The nanobody in this study covers a surface formed by the end of a helix, the loop after it and a nearby strand of a DUF3892 domain-containing protein from Desulfosporosinus. The patch mixes aromatic rings, exposed backbone and acidic side chains. All structures and binding effects described here are inferred by computation, and none has been observed experimentally.

Target sequence: MGDYGIYKVRFNINHSKIREAQVYKIKDNTININESITMNRESIISKIYSHDSFVTLIKDPGGYLQKGAEVYIYQLCLEDYIKTEDNCIRTDYLGKLSEF

Starting nanobody: QVQLVESGGGSVQAGGSLRLSCAASGKTSSILTMGWFRQAPGKEREGVAALYTTSGYTYYADSVKGRFTVSLDNAKNTVYLQMNSLKPEDTALYYCAAAPLASRRFFNPNFVSYWGQGTQVTVSA

Structure prediction before any mutation:
Amino acid sequence: MGDYGIYKVRFNINHSKIREAQVYKIKDNTININESITMNRESIISKIYSHDSFVTLIKDPGGYLQKGAEVYIYQLCLEDYIKTEDNCIRTDYLGKLSEF
Amino acid sequence: QVQLVESGGGSVQAGGSLRLSCAASGKTSSILTMGWFRQAPGKEREGVAALYTTSGYTYYADSVKGRFTVSLDNAKNTVYLQMNSLKPEDTALYYCAAAPLASRRFFNPNFVSYWGQGTQVTVSA
């Protein structure tokens, strides 16, 4: 059972879904900033369904990464979406993360 | 719309067992998480046990681990809670709960979309 933070995202062509994310492992409430992982959308979804936790990572004014919002799967019309808020829109939505 | 109907509550002596059932009807194909909450008099509603309908992964509050088992019959859209080694502290109104989301935070009631009416469980010393 793992804890992860999403810092940056890469969208598909029409920006409806995240293709990949830049992810850091979180251990004992500490973000492992020394090693990022590129994780595809399917792996993120599979890990959430295995009870792993994902949060967004936001830089504070001092430039340090902080935990943001919880990422969850929300199903609309039998399709899974990853979201940090329920907006009833058929897109992934993780807030205003940077793209890479 | 999803409707949840609980059954199986009752009174039992400490150390006994009960099995709760919750039948879901309506747009059940959109449900990603089903589970159980409970509320004792004077306390806030708390998560007890839940599962993801897609993966079958189950999870529990620490206070019930090893004693309670949640399971799902997909064909009947029915979730069960097998409660063993019951204690007086388990006395509560038990609610079936469901949501169209999957998250480790489901035990936060704000993430629940559908509630049953509740079934009373009373455990005597």

Residues are numbered sequentially along each chain, without an antibody numbering scheme. The binder's CDR2 loop sits against target Y49, S50 and H51 at the helix end. CDR3 runs along the target strand from Y72 to Q75, making backbone hydrogen bonds, and CDR1 meets the same strand through L32. Each candidate is compared with the working design, the best one so far.

## Candidate 1: Y57->S

Y57->S, in CDR2, brings a large predicted loss. The binder's tyrosine packs against target S50 and H51, whereas the serine variant has no reliable docked pose. Serine keeps a hydroxyl but lacks the ring's reach and area, which probably matter here. Y57 stays.

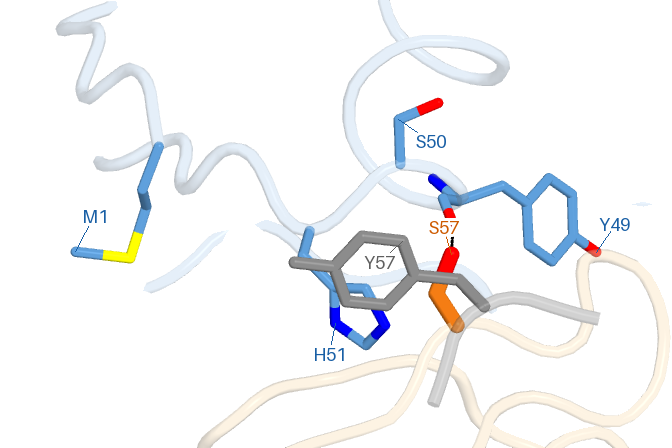
Y57->S beside target Y49, S50 and H51, with the old side chain in gray, the new one in orange and target residues in blue. In every panel, a dashed line is a polar contact in that particular model; the text follows the consensus of the predictions, so the two can differ.

## Candidate 2: T54->A

The CDR2 edit T54->A is predicted to be neutral. Alanine packs on target Y49 as threonine does, and binder S103 gains a hydrogen bond to target E70 without evident benefit. A small side chain seems sufficient at position 54, but the edit is not carried forward.

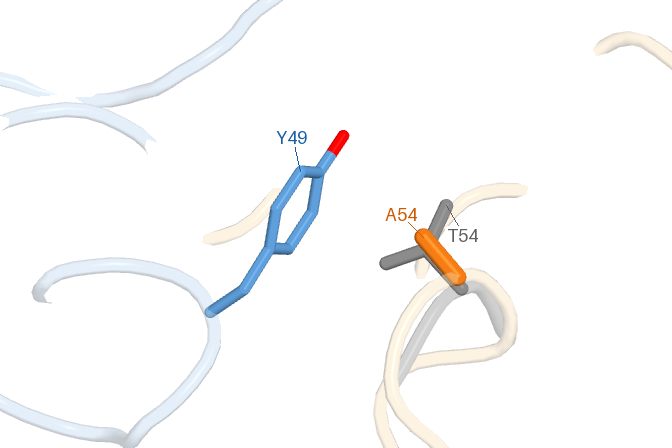
T54->A next to target Y49.

## Candidate 3: Y59->D

With Y59->D, the modelled interface deteriorates sharply. This CDR2 tyrosine rests on target H51, and with aspartate the binder cannot be placed with confidence. A short carboxylate is probably a poor substitute for a broad ring against the histidine. The edit is dropped.

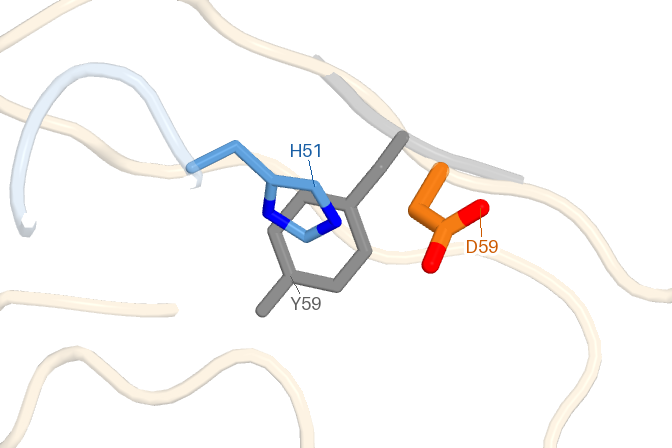
Y59->D near target H51.

## Candidate 4: Y59->R

Y59->R is predicted to be strongly deleterious. Again no dependable pose emerges to replace the tyrosine's packing on target H51. Since both charges fare badly, the likelier common cause is loss of the neutral aromatic ring. Y59 remains.

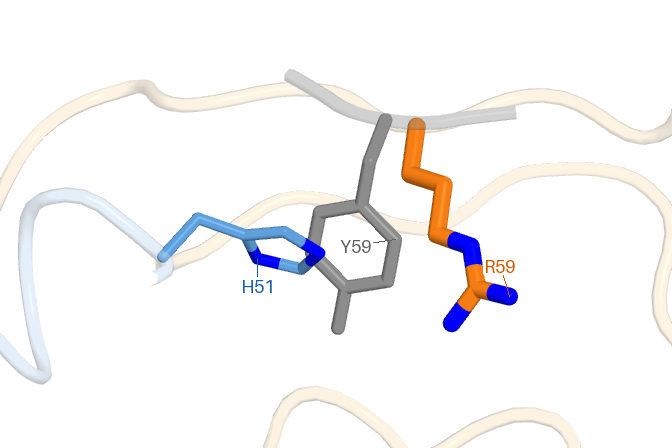
Y59->R near target H51.

## Candidate 5: L32->I

After L32->I in CDR1, predicted binding is improved. Leucine packs on target I73 and Q75, while isoleucine keeps Q75 and trades I73 for Y49. The two are equal in size, so branching closer to the backbone may simply fit better between helix and strand.

CDR3 also adjusts. Binder S103 and the backbone of R104 gain hydrogen bonds to target E70, while R104 loses its contacts with target M1, G2 and D52. The benefit cannot be assigned to any one of these shifts. I32 enters the working design.

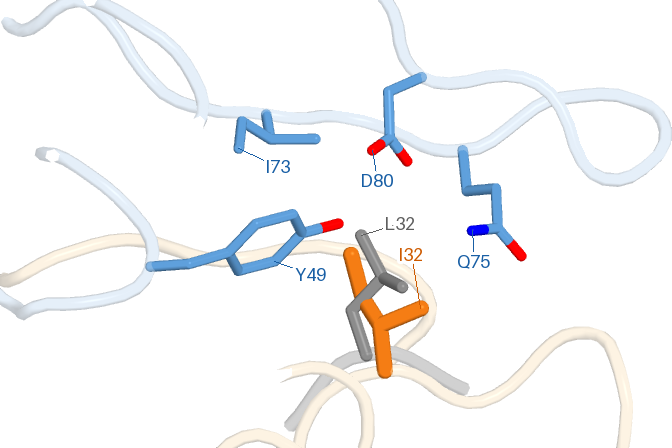
L32->I among target Y49, I73, Q75 and D80.

## Candidate 6: R105->E

For R105->E, in CDR3, the predicted effect is strongly negative. In the working design, this arginine packs on target E70 and forms a salt bridge with it. The glutamate variant yields no convincing pose, plausibly because an attractive charge pair becomes two carboxylates that repel each other. R105 is retained.

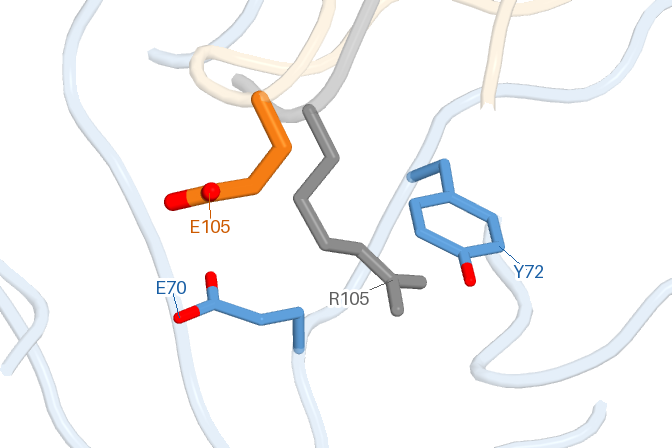
R105->E beside target E70 and Y72.

## Candidate 7: I32->Y

Predicted binding is greatly reduced by I32->Y. Isoleucine fits against target Y49 and Q75, but the tyrosine variant finds no settled position on the target. A long, rigid ring is probably too bulky for a space that accepts leucine or isoleucine. The working design keeps I32.

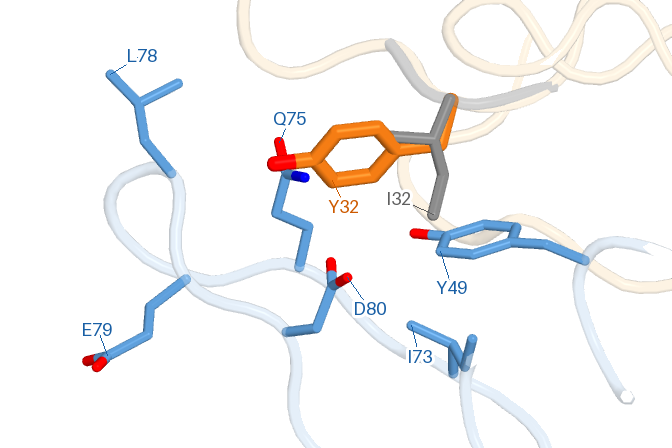
I32->Y laid onto the earlier design's pose, among target Y49, I73, Q75 and L78.

## Candidate 8: Y52->L

The CDR2 edit Y52->L produces a large predicted loss. Tyrosine packs on target Y49 and H51 and hydrogen-bonds to H51. Leucine keeps only the Y49 contact, and new packing between binder F111 and target Y72 does not compensate. Hydrophobicity alone appears insufficient when the side chain no longer engages H51, and Y52 stays.

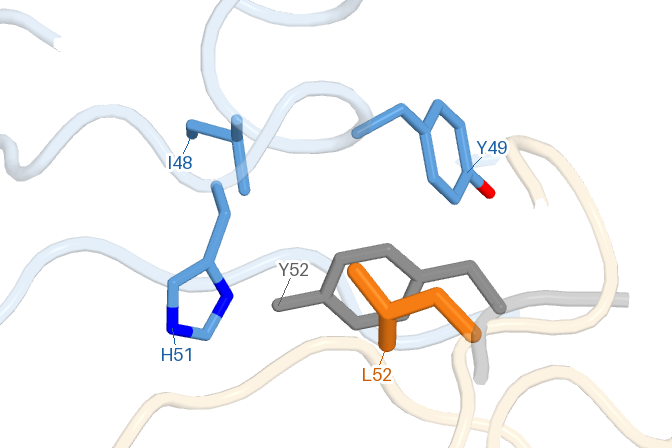
Y52->L beside target I48, Y49 and H51.

## Candidate 9: S103->G

The modelled interface improves with S103->G in CDR3. Serine hydrogen-bonds to target E70 and packs on Y72, whereas glycine only grazes I48, H51 and E70. Its neighbours take up contacts: binder R105 adds a backbone hydrogen bond to E70 and packing on Y72, and R104 regains target M1. Binder L101 loses a contact with target Y74.

Glycine's small size and backbone freedom may let the loop settle more favorably, so a residue's own contacts can be a poor guide to its value. G103 is carried forward.

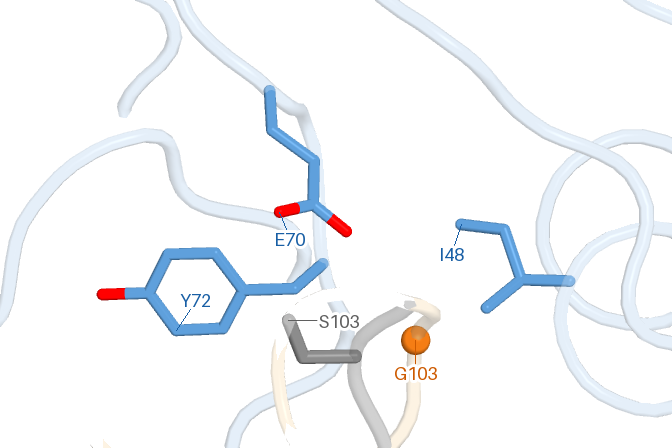
S103->G near target I48, E70 and Y72.

## Candidate 10: F111->H

F111->H, later in CDR3, gives a predicted gain. Neither phenylalanine nor histidine makes a persistent contact with the target, so the contacts do not explain the result. An indirect effect on the loop's shape is possible but unproven. H111 joins the working design.

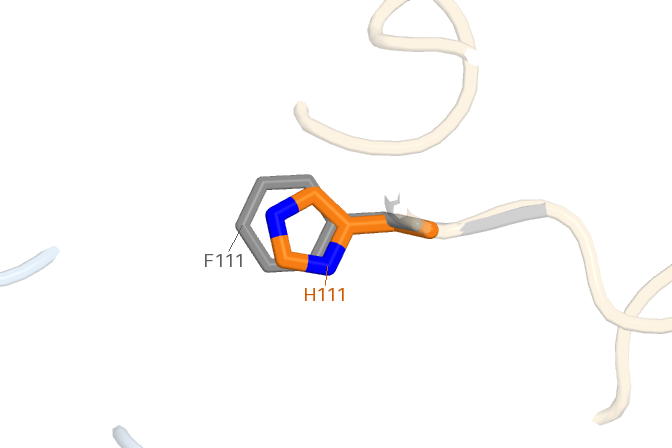
F111->H, with no target residue close enough to be drawn.

## Candidate 11: S30->G

Predicted binding is essentially unchanged by S30->G in CDR1. Serine only brushes target Q75, and glycine has similarly faint contact with Q75 and L78. This position lies at the rim of the interface, where the side chain seems to contribute little. S30 is kept.

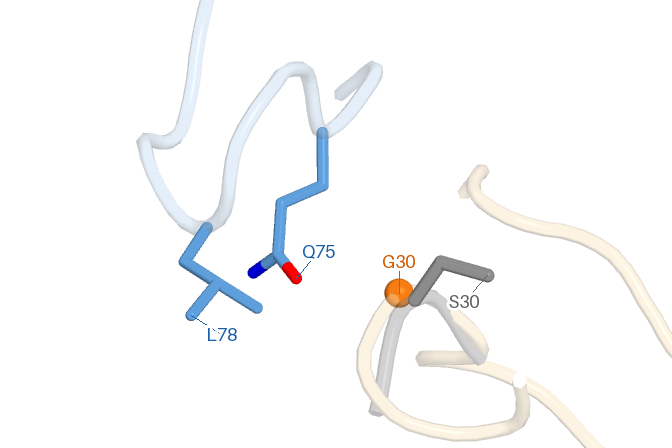
S30->G near target Q75 and L78.

## Candidate 12: Y52->N

Y52->N is predicted to be highly deleterious. The tyrosine's contacts with target Y49 and H51 give way to an uncertain pose. Asparagine can form hydrogen bonds, but it is probably too short and offers too little surface to span both target rings. The edit is set aside.

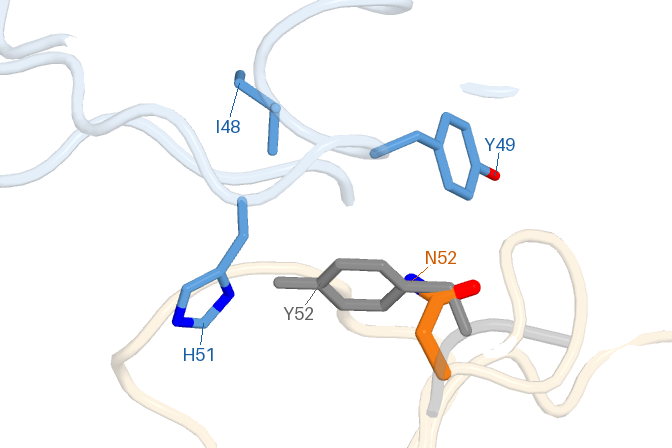
Y52->N beside target I48, Y49 and H51.

## Candidate 13: Y52->K

Under Y52->K, the modelled interface deteriorates severely, and no credible pose is found. Lysine has length and a hydrogen-bond donor, but its flexible chain lacks the flat face that tyrosine presents to target Y49 and H51. Placing a charge between them may add a further cost. Y52 remains.

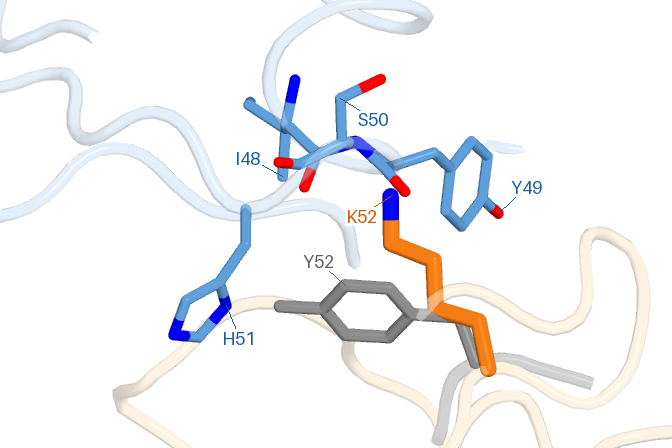
Y52->K laid onto the earlier design's pose, beside target I48, Y49, S50 and H51.

## Candidate 14: Y52->F

The predicted effect of Y52->F is negative, though milder than for the other edits at this position. Phenylalanine still packs on target Y49 and H51 but loses the hydrogen bond to H51. Packing on target I73 also passes from binder A102 to I32. Together, the four variants suggest that the ring does much of the work and the hydroxyl adds to it. Tyrosine is retained.

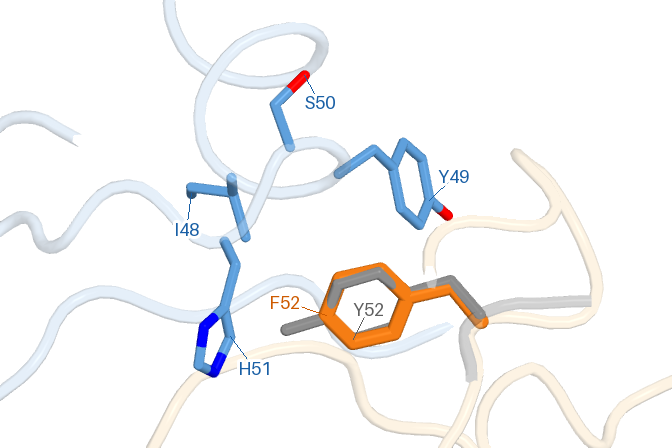
Y52->F beside target I48, Y49, S50 and H51.

## Candidate 15: Y59->R

Y59->R, now made in a design carrying I32, G103 and H111, again brings a large predicted loss. This time arginine has a defined pose, packing on target H51 as tyrosine does and adding a hydrogen bond to it. The contacts alone do not explain the loss, although it fits a preference for a neutral ring. Y59 stays.

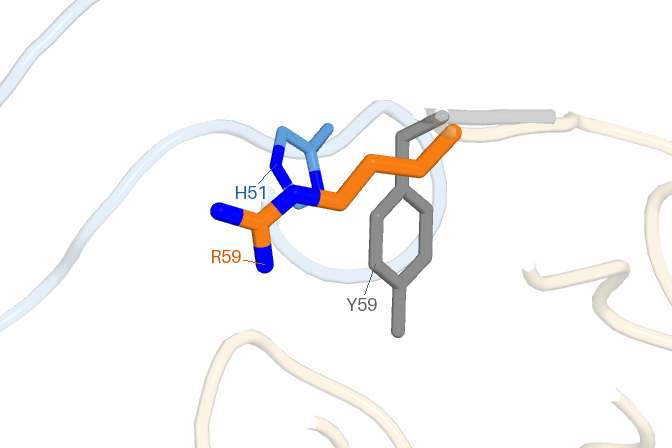
Y59->R in the later working design, next to target H51.

## Candidate 16: T54->H

With T54->H, predicted binding is reduced. Histidine still packs on target Y49, but neighbouring binder S55 loses both its packing on Y49 and its hydrogen bond to that residue's backbone. Binder A102 also loses contact with target I73. Given that alanine is tolerated, the larger ring probably displaces its neighbours. T54 is kept.

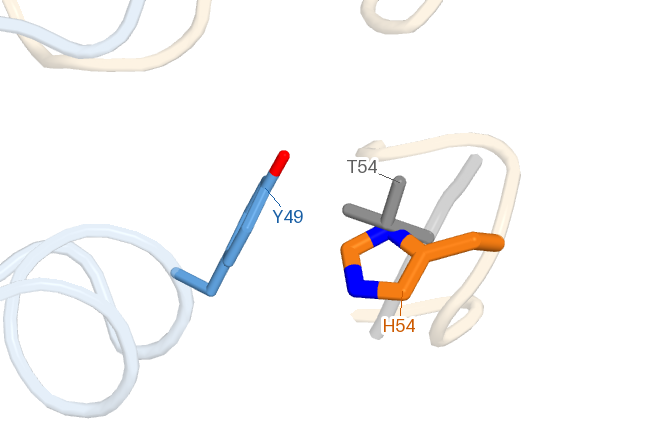
T54->H next to target Y49.

## The resulting design

The best design overall carries L32->I/S103->G/F111->H. Its modelled interface is confident, and its predicted binding is greatly improved over the start.

Final nanobody: QVQLVESGGGSVQAGGSLRLSCAASGKTSSIITMGWFRQAPGKEREGVAALYTTSGYTYYADSVKGRFTVSLDNAKNTVYLQMNSLKPEDTALYYCAAAPLAGRRFFNPNHVSYWGQGTQVTVSA

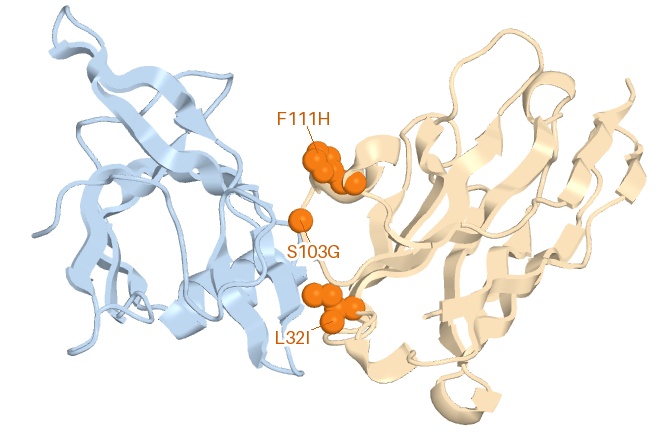
The whole final complex, with the target in pale blue, the binder in pale orange and side chains that differ from the start as orange spheres.

## What this target wants from a binder

Around target Y49, S50 and H51, the predictions favor tyrosines at binder positions 52, 57 and 59, with Y52 supplying both a ring and a hydrogen bond. They favor a small residue at 54, leaving S55 in contact with Y49, and isoleucine at 32 against target Y49 and Q75.

Along the target strand, the models favor glycine at binder position 103 and arginine at 105, paired with target E70. Binder P100 and A102 make backbone hydrogen bonds to target Q75 and I73, L101 packs on Y72, and R104 forms a salt bridge with D3, although no edit tests these four positions. Histidine is preferred to phenylalanine at 111 for unclear reasons, while serine and glycine are about equal at 30.

The predictions argue against shrinking or charging the CDR2 tyrosines, putting bulky rings at 32 or 54, and placing an acidic side chain opposite target E70.